# Mutating a minibinder against SdhE

The target is the FAD assembly factor SdhE from Oceanospirillaceae.

Target sequence: MYSETDIKRLGWHCRRGMLELDVLLAPFLDQRFRSLPYEDQQRFEKLIECEDQDIFAWVMRNSEPEDPELQRIVNVILDDGQV

Starting minibinder: QSLAEEAIRIRRRILRLARRLGFPRTVKKVLRKAMRRIRRIFPGVTEEDEDEDNEEDAAADAEANAGLSRAQLIRRALRAVFKLFARLRAHQ

A model of the two together, with the target as the first chain:
């Protein structure tokens, strides 16, 4: 279960060295995260632990993560035909 | 001055995309760091200049963005943000 304290902590983790990612991750956390199934919330937390260069390449569709859990959450963030 | 004008235009485009996507205020907060740097380089640029929009550019963006999926709009916004920060980095 993600509390508001947990979401605030995730908000700090969404602040990246690559500011371009903040434009994607911060609004997602603010607007969509709370309505996600718990498993997708866990996938998001896993995603933000990855390196900025990898996350950026994935959301731009320049590469795909090998981990199906990361594939799932990237598709959810982009709203790219995933539920 | 052309850097300042370009940066302001790119910011406006990003905010128009963010409004269409439903999160303009959050994106405005993220862009604050970039604009503080622009104001340091060009002290005549004010917050009012940043918030002023061009009706002609807004109409062109609305037409260009018509029919795009959420994923396409997100990628367009990310590309615009990347361009803004790349221009600022190149000025150093």
């Amino acid at each position: 279960m993600y509390s508001e304290t947990d979401i605030k902590r995730l908000g700090w983790h969404c602040r990246r060295g690559m500011l371009e990612l903040d434009v994607l991750l911060a609004p997602f956390l603010d607007q969509r995260f709370r309505s996600l199934p718990y498993e997708d919330q866990q996938r998001f937390e896993k995603l933000i632990e990855c390196e900025d260069q990898d996350i950026f390449a994935w959301v731009m569709r320049n590469s795909e993560p090998e981990d199906p859990e990361l594939q799932r959450i990237v598709n959810v963030i982009l709203d790219d035909g995933q539920v | 001055q052309s850097l300042a004008e370009e940066a302001i235009r790119i910011r406006r485009r990003i905010l128009r995309l963010a409004r269409r996507l439903g999160f303009p205020r959050t994106v405005k907060k993220v862009l604050r760091k970039a604009m503080r740097r622009i104001r340091r380089i060009f002290p005549g640029v004010t917050e009012e200049d940043e918030d002023e929009d061009n009706e002609e550019d807004a109409a062109a963006d609305a037409e260009a963005n018509a029919g795009l999926s959420r994923a396409q709009l997100i990628r367009r916004a990310l590309r615009a943000v990347f361009k803004l920060f790349a221009r600022l980095r190149a000025h150093q």

Every structure and binding outcome here is computed, not measured.

## V30F + L78I + V81I

Binder V30 touches target D22 and V23, binder L78 meets target L24, V59 and M60, and binder V81 meets target E20 and V23. How do these mutations affect complex formation?

Result: It is predicted to be disfavoured. No reliable pose emerges, so contacts cannot explain why.

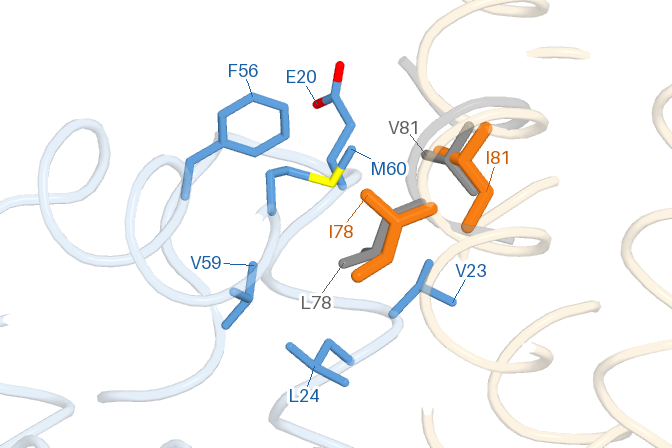
L78I and V81I near target V23, L24 and M60, with old side chains gray, new ones orange and target residues blue. Each close-up shows one of several predicted models, with close polar atoms joined by dashes; the text counts only contacts that most of the models share.

## F23H + R79L

Binder F23 rests on target P27, while binder R79 grazes target M60. Which way does affinity shift?

Result: Downward, by prediction, with no dependable pose. Polar histidine may suit the nonpolar proline ring less well.

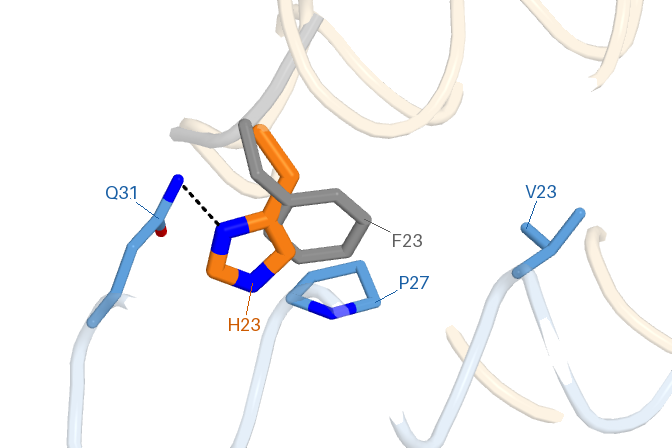
F23H near target P27 and Q31.

## F23V + A77R

Binder F23 covers target P27, and binder A77 has no lasting contact. Would this candidate hold on more firmly?

Result: No, less firmly, the prediction says. Its placement is uncertain, leaving the cause open.

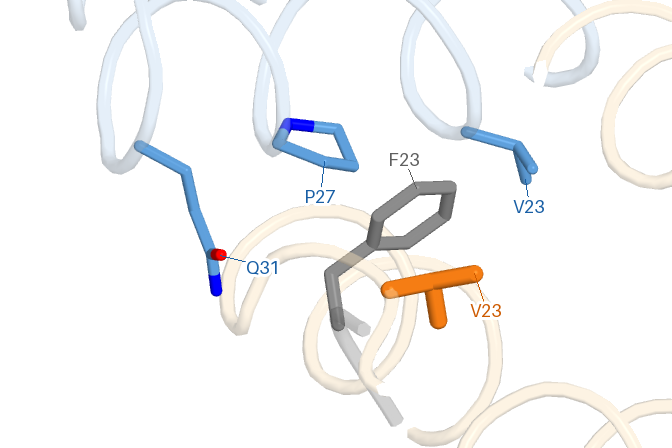
F23V, overlaid on the baseline pose, near target P27 and Q31.

## V30L + K33Y + F82Y

In the binder, V30 contacts target D22 and V23, K33 brushes target L19, and F82 meets target E20 and F56. What happens to complex formation?

Result: It is predicted to be essentially unaffected, and the baseline stays. Binder L30 and Y82 keep the same partners, as similar side chains might, while Y33 finds none.

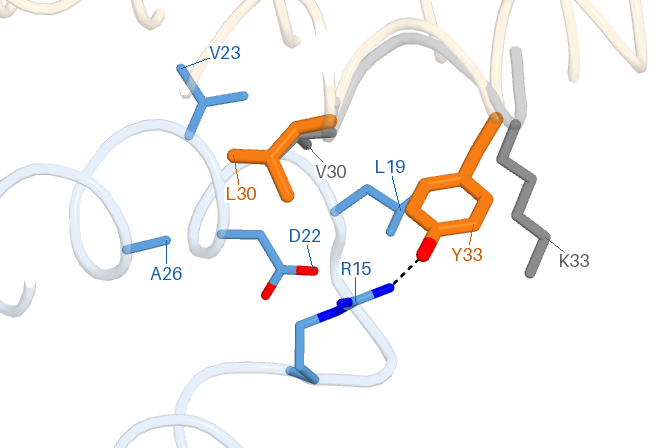
V30L and K33Y near target L19, D22 and V23.

## R70F + R89Y

Binder R70 lies against target D79, close to the likewise positive target R32. Binder R89 forms a salt bridge with target E20. Does affinity rise or fall?

Result: It likely falls, and no convincing pose appears. Losing two positive charges beside target acids may contribute.

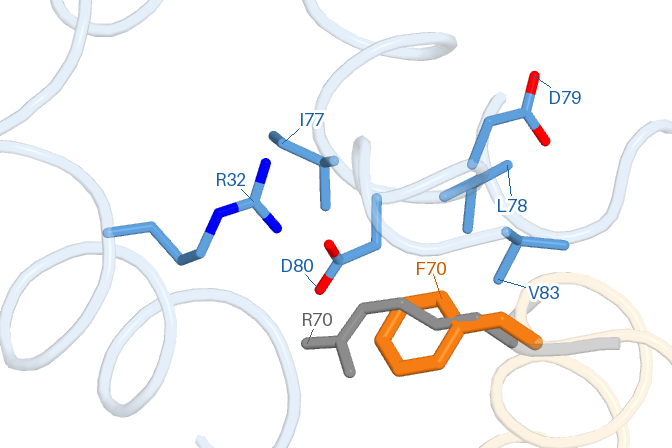
R70F near target R32 and D79.

## T26I + R75F + L78V

Binder T26 touches target A26 and P27, binder R75 sits near positive target R61, and binder L78 contacts target L24, V59 and M60. Would the grip tighten?

Result: No, it is expected to loosen. The pose is unreliable, though valine may be too short for that hydrophobic patch.

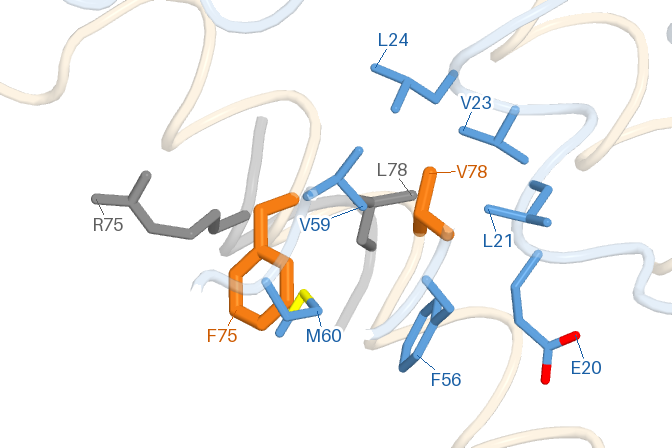
R75F and L78V, overlaid on the baseline pose, near target L24, V59 and M60.

## F23I + A77M + F85V

In the binder, F23 lies on target P27, A77 lacks a steady partner, and F85 touches target L19 and E20. How does complex formation respond?

Result: It is predicted to be strongly favoured, making this the baseline. Binder I23 and V85 keep their partners, and M77 reaches target V23. Binder V81 gains target L19, although R89 loses its salt bridge. Better nonpolar packing plausibly explains the gain, but no mutation is tested alone.

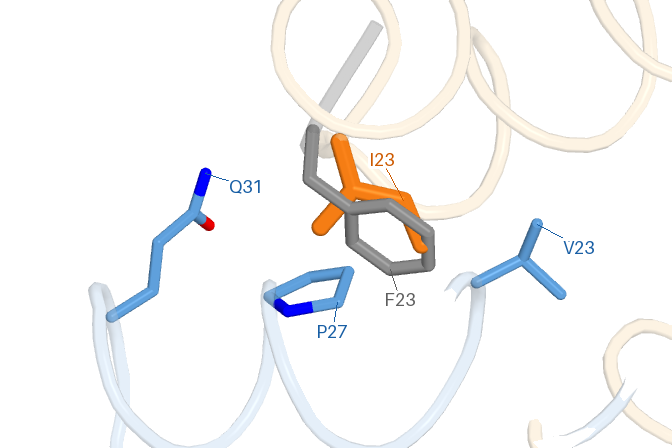
F23I near target P27 and Q31.

## K28R + V30E + L78I

Binder K28 makes no regular contact, binder V30 touches target L19, D22 and V23, and binder L78 meets target L24, V59 and M60. Where does affinity go?

Result: Sharply downward, by prediction. Binder R28 and E30 have no stable partners, and I78 trades target V59 for F56. Binder T26 leaves target A26 and P27, so disturbed packing along its helix may be responsible.

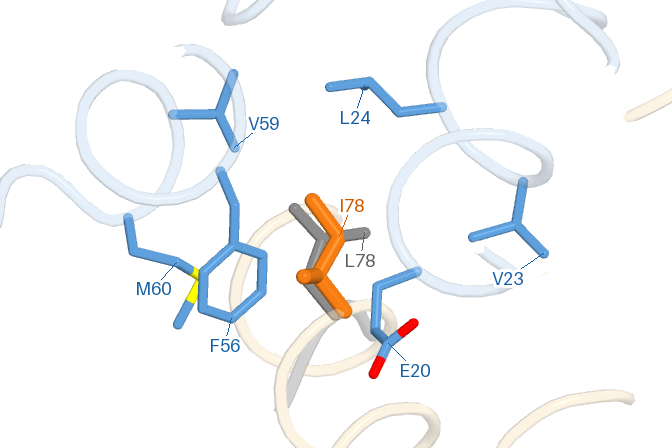
L78I near target L24, F56 and M60.

## G22E + R70M + R79L

The backbone of binder G22 hydrogen-bonds to target Q31. Binder R70 and R79 touch target D79 and M60, respectively. Would this candidate bind more firmly?

Result: No, less firmly in the model. The pose shifts, binder E22 and M70 lack partners, and L79 only skims the target. Binder I23 and T26 lose target P27, which probably contributes.

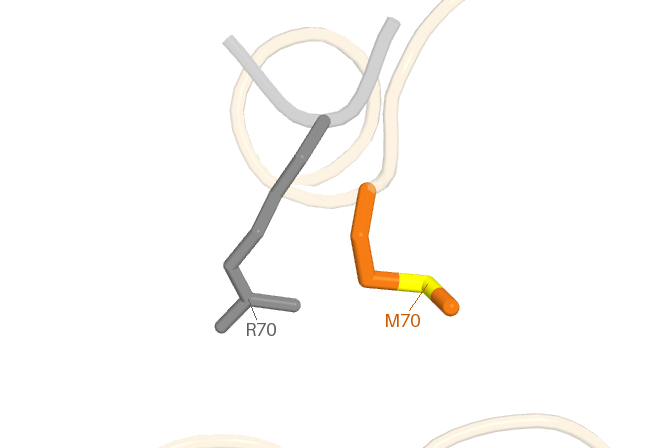
R70M, with the baseline overlaid on the new pose and no target residue close enough to draw.

## A71F + L78H

Binder A71 touches target L78, and their backbones share a hydrogen bond. Binder L78 rests on target L24, V59 and M60. Is complex formation helped?

Result: It is predicted to be disfavoured. Binder F71 adds contacts with target D79 and D80, and H78 hydrogen-bonds to the backbone of target E20. That may not repay placing a polar ring against hydrophobic target L24 and M60.

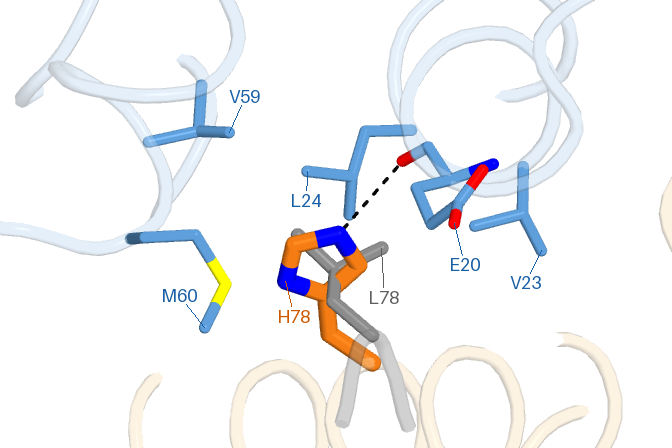
L78H near target E20, L24 and M60.

## V30E + I38Y + P43A

Binder V30 contacts target L19, D22 and V23, while binder I38 and P43 have no steady partners. Which way does affinity move?

Result: Upward, by prediction, giving a new baseline. Binder E30 forms a salt bridge with target R15, despite nearby negative D22. Binder A34 gains target L19, while Y38 and A43 stay unengaged. The bridge may help, and it was absent when V30E accompanied K28R + L78I.

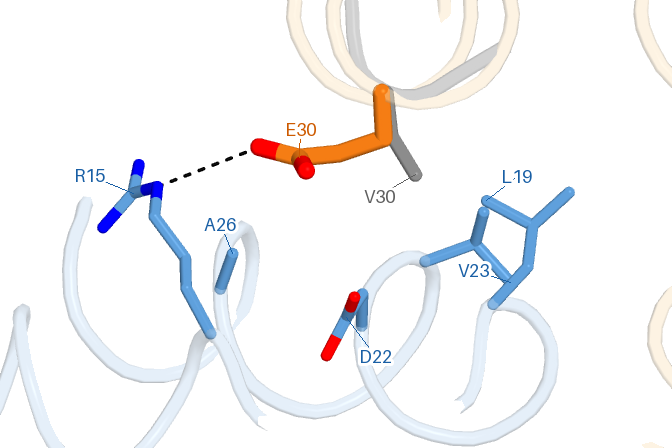
V30E near target R15 and D22.

## P24Y + L78I

Binder P24 has no persistent contact, and binder L78 now touches target L24 and M60. Would the hold be firmer?

Result: Yes, it is predicted to be firmer, and this becomes the baseline. Binder I78 adds target E20 and F56, Y24 has no partner, and T26 gains a hydrogen bond to target D30. Since L78I also appears in two losing candidates, its value may depend on context, or replacing the helix's proline may matter more.

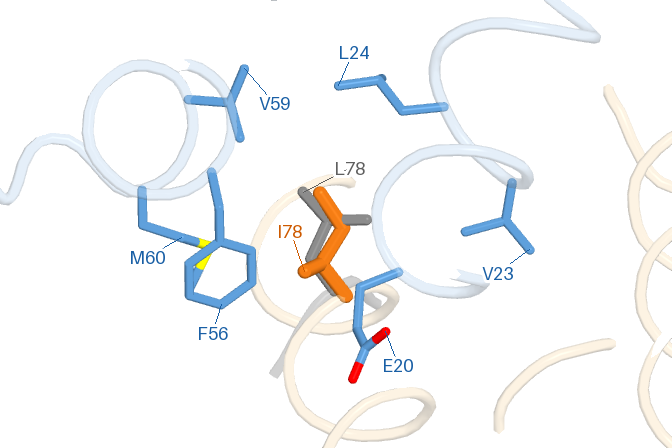
L78I near target E20, L24, F56 and M60.

## G22N + R75K + R79M

Binder G22 bonds through its backbone to target Q31. Binder R75 and R79 both touch target M60, with R75 near target R61. Does complex formation change?

Result: It is predicted to be about the same, so the baseline stands. Binder N22 keeps the hydrogen bond, and K75 and M79 still reach target M60, probably because they too are long and flexible.

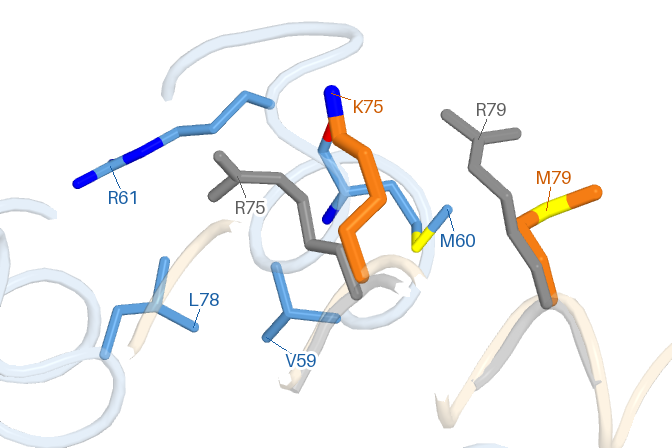
R75K and R79M near target M60 and R61.

## M77T + V81H

Binder M77 leans on target V23, and binder V81 contacts target L19, E20 and V23. In which direction does affinity shift?

Result: Steeply downward, by prediction. Binder T77 hardly reaches target V23. Binder H81 hydrogen-bonds to the backbone of target L19, but binder L31 and A34 lose that leucine. Polar side chains seem ill suited to this largely nonpolar surface.

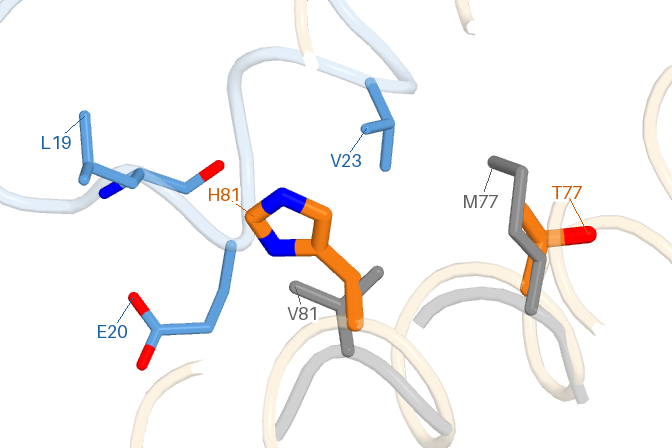
M77T and V81H near target L19, E20 and V23.

## A34P + I74F + R79L

In the binder, A34 touches target L19, I74 meets target L24 and L78, and R79 meets target M60. Would this candidate cling more tightly?

Result: No, less tightly, the model suggests. All three positions keep their partners, so contacts do not explain the drop. Proline may strain the helix.

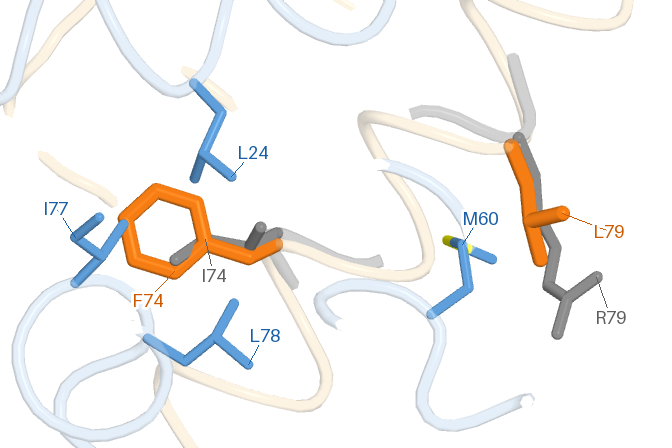
I74F and R79L near target L24, M60 and L78.

## I23P + E30F + V81I

In the binder, I23 rests on target P27, E30 pairs with target R15, and V81 touches target L19, E20 and V23. How does complex formation fare?

Result: It is predicted to be strongly disfavoured. Binder P23 and I81 keep their partners, and F30 packs broadly but cannot form the salt bridge. Hydrogen bonds to target D30 and Q31 also vanish, perhaps because proline distorts the helix.

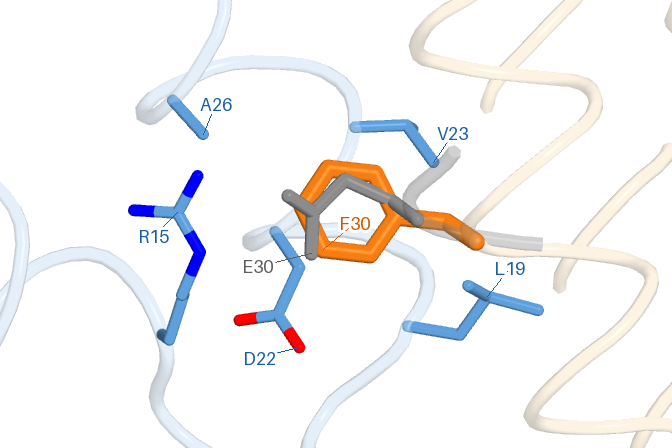
E30F near target R15, L19 and D22.

## What this target wants

The best design carries F23I + P24Y + V30E + I38Y + P43A + A77M + L78I + F85V and is predicted to bind far better than the start.

Final sequence: QSLAEEAIRIRRRILRLARRLGIYRTVKKELRKAMRRYRRIFAGVTEEDEDEDNEEDAAADAEANAGLSRAQLIRRMIRAVFKLVARLRAHQ

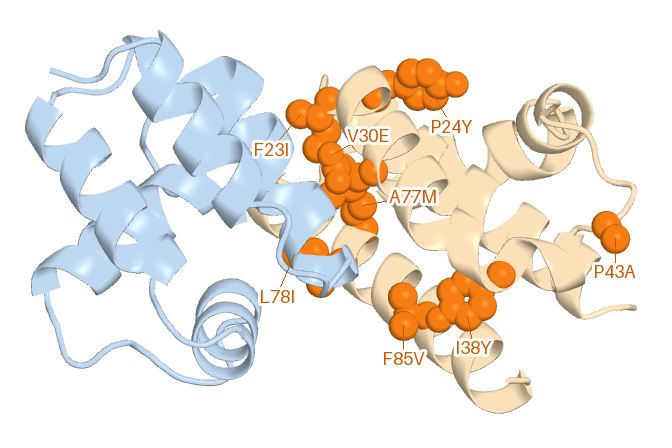
The final complex, with the target pale blue, the binder pale orange and mutated side chains as orange spheres.

The predictions favor aliphatic side chains on two binder helices. One sets I23 on target P27, V27 on target V23, and L31 and A34 on target L19. The other sets M77, V81 and V85 along target L19 and V23, with I74 against target L24 and L78, and I78 against target L24, F56 and M60.

Around this core, they favor a backbone hydrogen bond from binder position 22 to target Q31, binder T26 bonded to target D30, and binder E30 where it can reach target R15. Long, flexible side chains suit binder positions 75 and 79.

They discourage histidine at binder positions 23, 78 and 81, phenylalanine at 30, leucine at 79, replacing R70 with a nonpolar residue, and new prolines in the contacting helices. Because mutations always come in groups, each individual preference remains an inference.